# Side-chain swaps in a nanobody against a TfoX/Sxy family protein

Target, a TfoX/Sxy family protein from Eubacteriales (possibly a single domain): MASSAEYVQFVCEQMRGAGEVTCRKMFGDYCLYCNGKVLGLVCDDVVYLKPTPTVQQRLPDAPRLPPYQGARPQVVLEELEDTDFLTQLIGDMWTELPFPKPKKAKRDAK

Starting nanobody (VHH, 122 residues, numbered sequentially): QVQLQESGGGLVQAGGSLRLSCAVSGSIYSFNFLDWYRQAPGKQRELVASLIDLEEPGYADSVKGRFTITRDNAKNTVYLQMNSLKPEDTAVYYCHAIDLAGGRGGKPAEYWGQGTQVTVSS

The site comprised strand residues of the target, including Arg24, Met26, Cys31, Tyr33 and Val38, and loop residues such as Phe27, Lys50, Tyr68 and Arg72. The nanobody met it with all three CDRs and part of its framework, combining nonpolar packing with salt bridges from acidic side chains. All structures and binding effects described here were computed rather than measured. Each candidate was made from, and compared with, the working design, meaning the best one up to that point.

## Glu56Phe

Glu56Phe, in CDR2, improved predicted binding. The glutamate had formed a salt bridge with the target's Arg72, whereas the phenylalanine made only light contact with the target's Tyr68, Arg72 and Gln74. A ring may suit this partly aromatic surface, and the bridge may have been dispensable because the binder's Glu55 also paired with Arg72. This candidate became the working design.

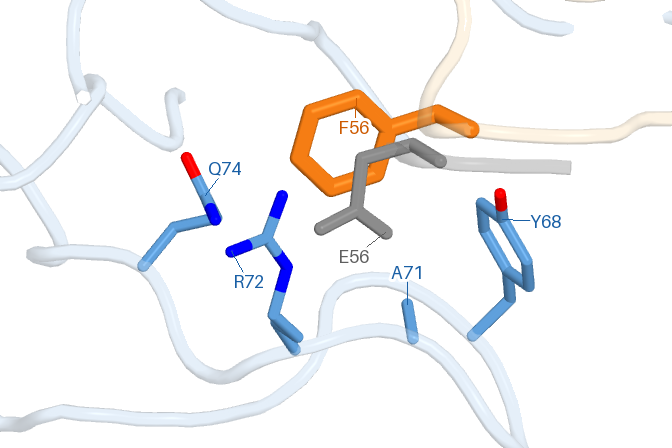
Glu56Phe is shown with the target's Tyr68, Ala71, Arg72 and Gln74, with the old side chain gray, the new one orange and target residues blue. The close-ups each come from a single predicted structure, whose polar contacts are dashed; some don't hold up in repeat predictions, and the text doesn't count them.

## Ile52Leu

Predicted affinity fell sharply with Ile52Leu in CDR2. Isoleucine had packed against the target's Met26, Cys31 and Val38, and leucine kept only Cys31. New contacts elsewhere, including the binder's Ala101 against the target's Phe99, did not compensate. Since these side chains are isomers, the patch probably favored the shape of isoleucine, which branches closer to the backbone.

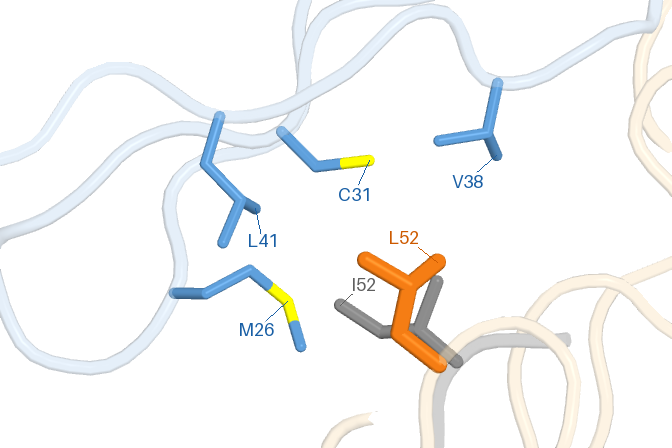
Ile52Leu is shown with the target's Met26, Cys31, Val38 and Leu41.

## Glu55Gln and Leu100Glu

Combining Glu55Gln in CDR2 with Leu100Glu in CDR3 was predicted to be strongly deleterious, and no reliable complex emerged. Glu55 had paired with the target's Arg72, and Leu100 had rested on its Tyr33 and Gly36. One swap removed a complementary charge and the other put a charge into a nonpolar contact, so either could have been responsible.

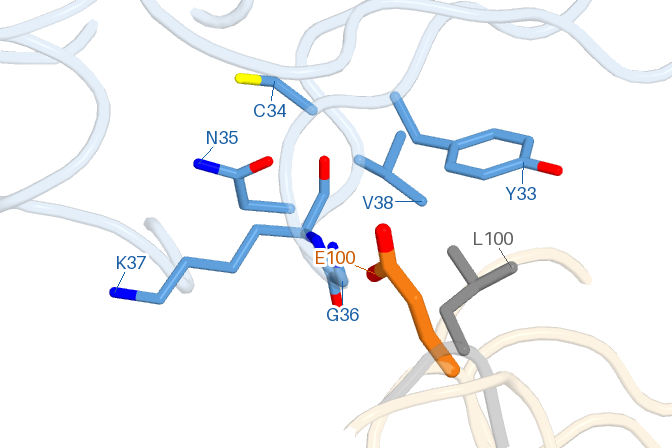
Leu100Glu is overlaid on the earlier design's pose, beside target residues Tyr33 through Val38.

## Leu54Gly and Ala101Leu

Leu54Gly in CDR2 and Ala101Leu in CDR3 together greatly reduced predicted binding. Position 54 had no stable target contact before or after. Ala101 had grazed the target's Gly36, and leucine packed against both Gly36 and Phe99, while the binder's Leu47 lost the target's Met26. The contacts offered no clear explanation, although glycine may have loosened CDR2.

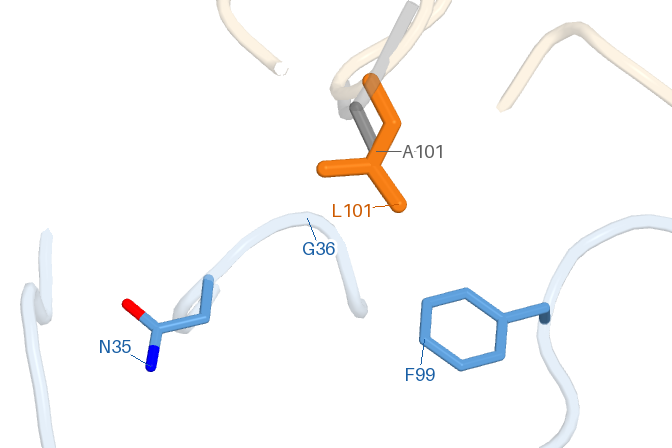
Ala101Leu is shown with the target's Asn35, Gly36 and Phe99.

## Phe33Leu and Asp53Tyr

Phe33Leu in CDR1, paired with Asp53Tyr in CDR2, was predicted to weaken binding severely, leaving the nanobody without a dependable placement. Phe33 had lain against the target's Arg24, Met26 and Cys31. Asp53 had touched the target's Val38 and formed a salt bridge with its Lys50. Loss of the ring, loss of the charge or added bulk at 53 could each have contributed.

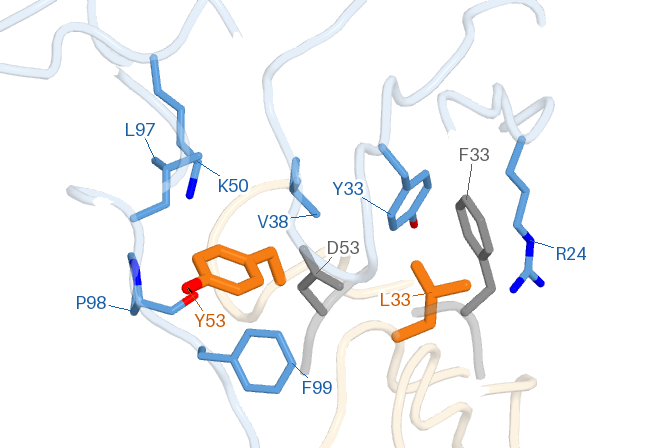
Asp53Tyr and Phe33Leu are shown with the target's Arg24, Tyr33, Val38, Lys50, Leu97, Pro98 and Phe99.

## Phe33Val

On its own, Phe33Val caused a large drop in predicted affinity, and the binding mode became uncertain. Valine is nonpolar but probably too short to span the target's Arg24, Met26 and Cys31 as phenylalanine had. It also lacks an aromatic face, which packs well against arginine and sulfur-containing side chains.

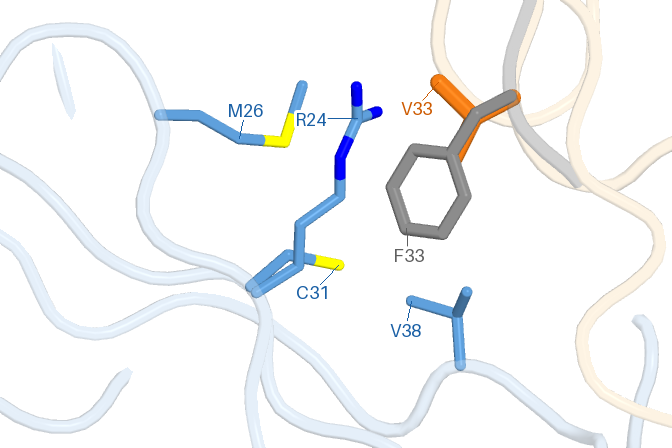
Phe33Val is overlaid on the earlier design's pose, with the target's Arg24, Met26, Cys31 and Val38.

## Ala101Glu

The CDR3 swap Ala101Glu was expected to hurt considerably, and it gave no trustworthy pose. Alanine had only brushed the target's Gly36, so little packing was at stake. A carboxylate may have been poorly tolerated beside this target loop, where it could face backbone carbonyl oxygens.

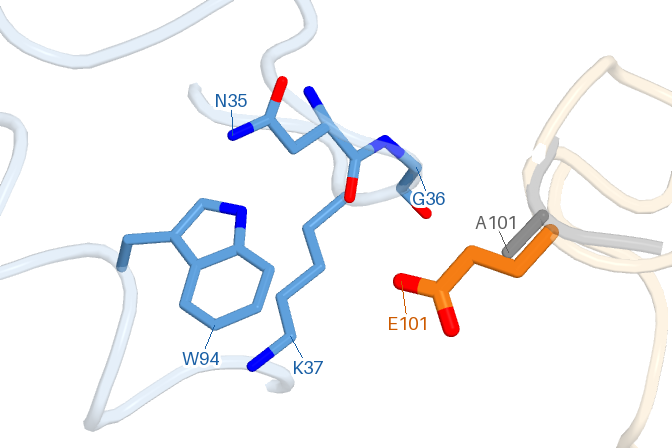
Ala101Glu is overlaid on the earlier design's pose, with the target's Asn35, Gly36, Lys37 and Trp94.

## Asn32Leu and Phe33Leu

With the adjacent CDR1 swaps Asn32Leu and Phe33Leu, predicted binding was much reduced and the complex could not be modelled with confidence. Asn32 had lightly touched the target's Gly36 and Val38, while Phe33 had covered its Arg24, Met26 and Cys31. The result was consistent with a need for the ring, but did not separate the swaps.

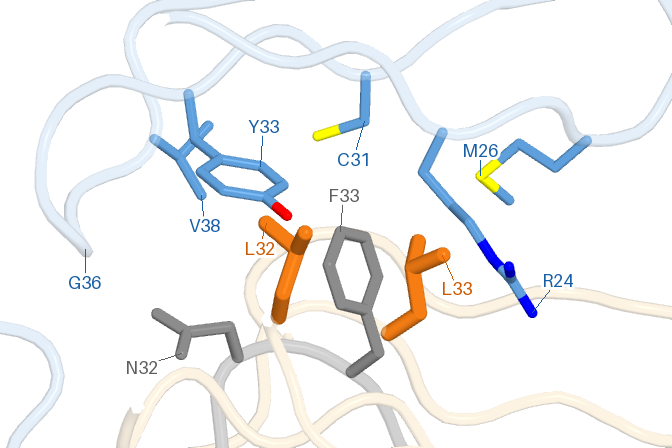
Phe33Leu and Asn32Leu are shown with the target's Arg24, Met26, Cys31, Tyr33, Gly36 and Val38.

## Asp35Asn

Asp35Asn, in CDR1, lowered predicted affinity. The salt bridge to the target's Arg24 gave way to a marginal contact with its Met26. The binder's Tyr37 also lost its hydrogen bond to Arg24, and its Ile52 lost Met26, although its Phe56 gained the target's Leu41. Asparagine is close to aspartate in size, so the negative charge was probably what mattered.

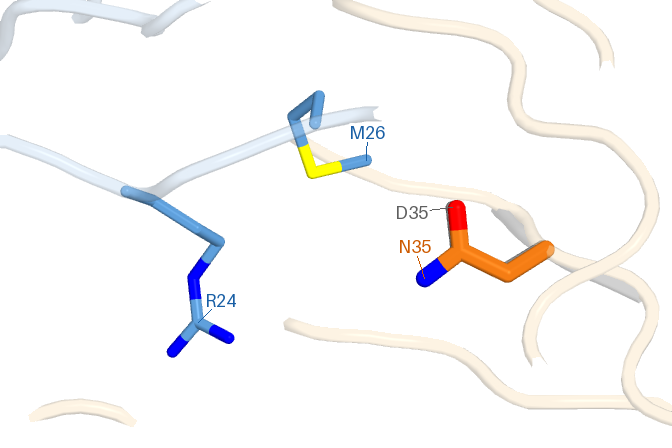
Asp35Asn is shown with the target's Arg24 and Met26.

## Asn32Arg and Ala101Gly

Asn32Arg in CDR1 with Ala101Gly in CDR3 was predicted to be highly deleterious. The nanobody shifted, and Arg32 packed against the target's Pro100 in place of asparagine's light contacts with Gly36 and Val38. Gly101 lost alanine's slight contact with the target's Gly36. The long arginine or a more flexible CDR3 may have favored the altered pose.

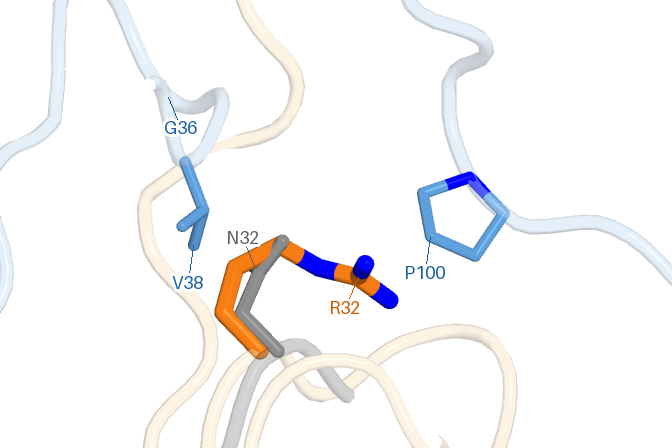
Asn32Arg is shown with the target's Gly36, Val38 and Pro100.

## Tyr29Arg and Ala101Val

Predicted affinity dropped steeply when Tyr29Arg in CDR1 accompanied Ala101Val in CDR3. Tyr29 had skimmed the target's Pro102 and Lys104, and arginine skimmed its Pro100 and Lys101 instead. Valine added a faint contact with the target's Asn35 to that with Gly36. These small changes did not explain the loss, though arginine may have been repelled by the lysine-rich tail.

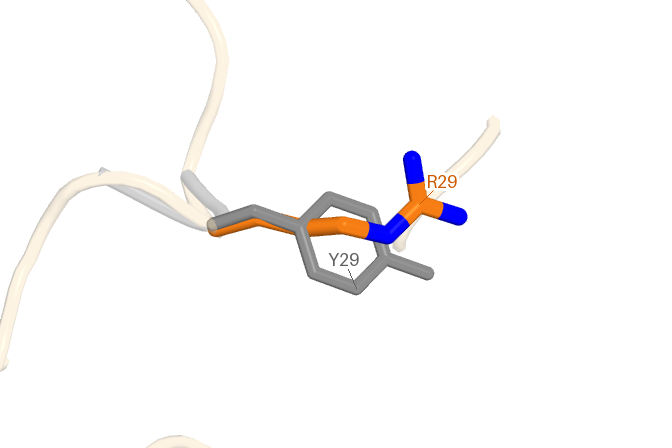
Tyr29Arg is shown with the old binder overlaid on the new pose and no target residue close enough to draw.

## Ile98Gln and Pro108Met

The CDR3 pair Ile98Gln and Pro108Met markedly weakened predicted binding. Gln98 hydrogen-bonded to the target's Arg24, against which isoleucine had packed, and Met108 lost proline's slight contact with the target's Tyr33. The binder's Tyr37 and Leu47 lost the target's Arg24 and Met26, respectively. The new hydrogen bond may simply have displaced an existing one, and removing proline may have relaxed the loop.

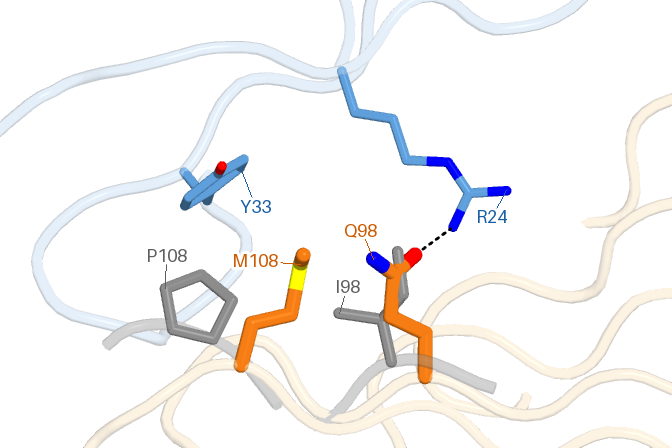
Ile98Gln and Pro108Met are shown with the target's Arg24 and Tyr33.

## Asp99Arg and Lys107Ala

Asp99Arg and Lys107Ala, both in CDR3, were together expected to hurt badly, and no convincing complex was obtained. Lys107 had formed a salt bridge with the target's Glu20, which alanine cannot do. Asp99 had no persistent target contact, but reversing its charge could have disturbed the loop's own conformation.

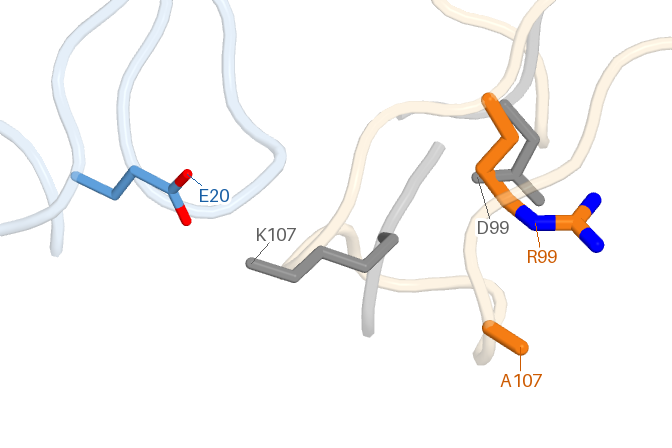
Lys107Ala and Asp99Arg are overlaid on the earlier design's pose, with the target's Glu20.

## Ile98Phe

Ile98Phe, in CDR3, greatly lowered predicted affinity and left the pose unresolved. Isoleucine had packed against the target's Arg24, which the binder's Phe33, Asp35 and Tyr37 also contacted. Although aromatic rings often pair well with arginine, this crowded spot probably lacked room for another.

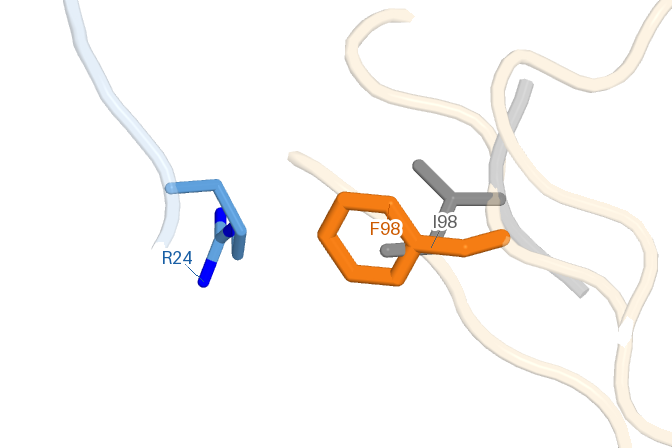
Ile98Phe is shown with the target's Arg24.

## Gly58Phe and Ala101Gln

Gly58Phe in CDR2 with Ala101Gln in CDR3 was predicted to strengthen binding. Glycine had only grazed the target's Phe27, whereas phenylalanine packed against its Met26, Phe27, Asp29, Leu41, Cys43 and Tyr68, apparently filling a largely nonpolar hollow. Gln101 packed on the target's Gly36 and hydrogen-bonded to its Asn35 backbone. Unlike glutamate, this neutral amide can donate a hydrogen bond.

Nearby contacts rearranged. The binder's Ser50 replaced Tyr37 as a hydrogen-bond partner of the target's Arg24, Phe33 traded the target's Met26 for Tyr33, Leu47 lost Met26, and Phe56 gained Leu41. Neither swap could be credited alone, and both entered the working design alongside Phe56.

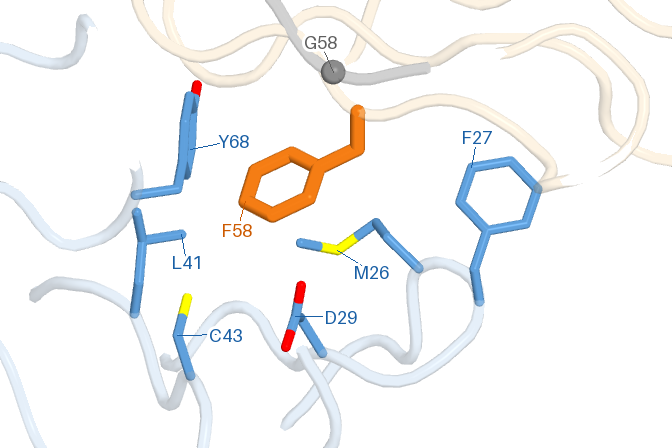
Gly58Phe is shown with the target's Met26, Phe27, Asp29, Leu41, Cys43 and Tyr68.

## Phe58Arg

Predicted binding was sharply reduced by Phe58Arg in CDR2. Arginine kept the target's Phe27 and Tyr68 and formed a salt bridge with its Asp29, but gave up Met26, Leu41 and Cys43. The pose shifted, and several neighboring contacts reverted to their earlier arrangement. Nonpolar filling appeared to be worth more here than a charge pair.

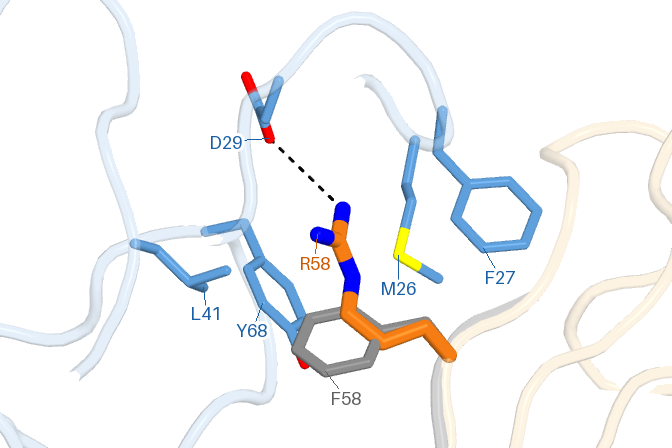
Phe58Arg is shown with the old binder overlaid on the new pose, beside the target's Met26, Phe27, Asp29, Leu41 and Tyr68.

## Ile52Asp and Tyr59Phe

The CDR2 swaps Ile52Asp and Tyr59Phe were jointly predicted to be very deleterious, with no credible docking. Ile52 had packed against the target's Met26, while Tyr59 had only brushed its Phe27. Burying a carboxylate in a nonpolar patch seemed the likelier cause, although loss of the tyrosine hydroxyl was not tested separately.

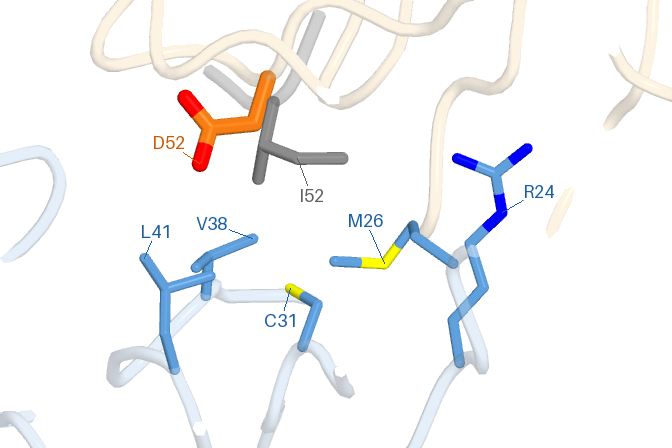
Ile52Asp is overlaid on the earlier design's pose, with the target's Arg24, Met26, Cys31, Val38 and Leu41.

## Phe33Trp and Tyr59His

Phe33Trp in CDR1 plus Tyr59His in CDR2 brought a steep fall in predicted affinity and no well-defined complex. Phe33 had fitted against the target's Arg24, Cys31 and Tyr33, and Tyr59 had lightly touched its Phe27. Tryptophan is also aromatic but may have been too large, though the histidine could have contributed.

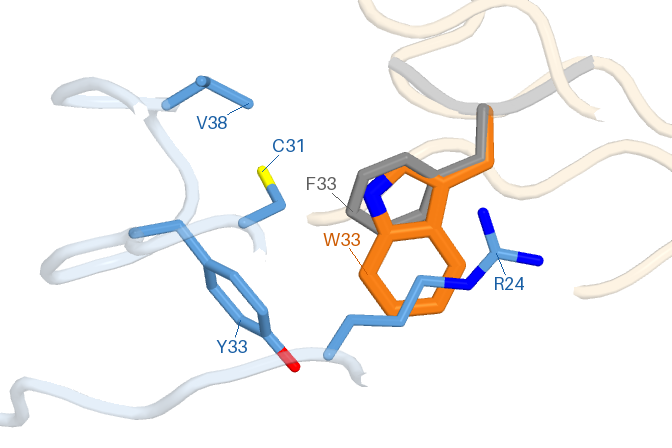
Phe33Trp is overlaid on the earlier design's pose, with the target's Arg24, Cys31, Tyr33 and Val38.

## Phe33Val and Phe56Gln

Together, Phe33Val in CDR1 and Phe56Gln in CDR2 were predicted to weaken binding greatly, and the nanobody's position became unreliable. The swaps removed the ring packed on the target's Arg24, Cys31 and Tyr33 and the ring packed on its Leu41, Tyr68, Ala71 and Gln74. Phe33Val alone had already caused a large predicted loss, so the effect of glutamine remained unknown.

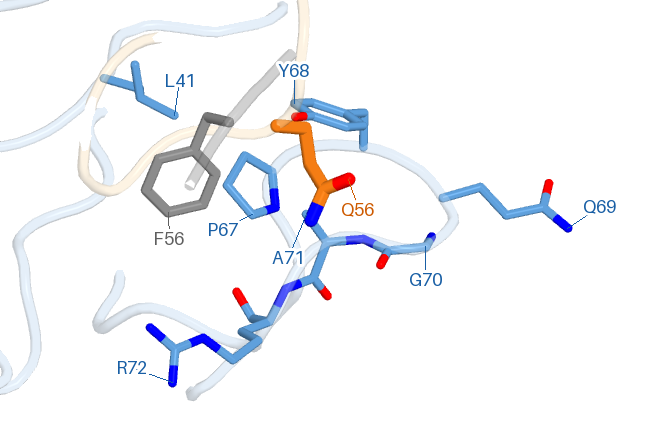
Phe56Gln is overlaid on the earlier design's pose, with the target's Leu41 and Pro67 through Arg72.

## Final design and the target's preferences

The best design carried Glu56Phe, Gly58Phe and Ala101Gln. Its predicted binding was greatly improved over the start, and its interface was modelled with confidence.

Final sequence: QVQLQESGGGLVQAGGSLRLSCAVSGSIYSFNFLDWYRQAPGKQRELVASLIDLEFPFYADSVKGRFTITRDNAKNTVYLQMNSLKPEDTAVYYCHAIDLQGGRGGKPAEYWGQGTQVTVSS

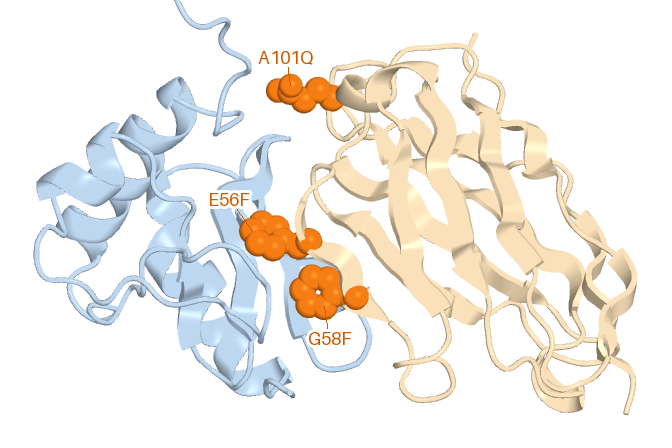
The whole final complex is shown with the target pale blue, the binder pale orange and the side chains that differ from the start as orange spheres.

The predictions favored closely fitted nonpolar side chains on the binder: Phe33 against the target's Arg24, Cys31 and Tyr33, Ile52 against Met26, Phe58 in the hollow between Met26, Leu41 and Tyr68, and Phe56 alongside Tyr68. They also favored the binder's Asp35 as an acidic partner for the target's Arg24, with Ile98 preferred to a bulkier ring nearby.

The binder's Asp53 and Glu55 paired with the target's Lys50 and Arg72, its Leu100 covered Tyr33 and Gly36, and its Gln101 supplied a neutral hydrogen bond to Asn35. These residues belonged to the best design, but their individual contributions were not isolated.

The predictions argued against shrinking the binder's Phe33, reshaping Ile52, neutralizing Asp35, or placing arginine at 58 or glutamate at 101. On this target, they favored well-fitted nonpolar packing over a new salt bridge obtained at its expense.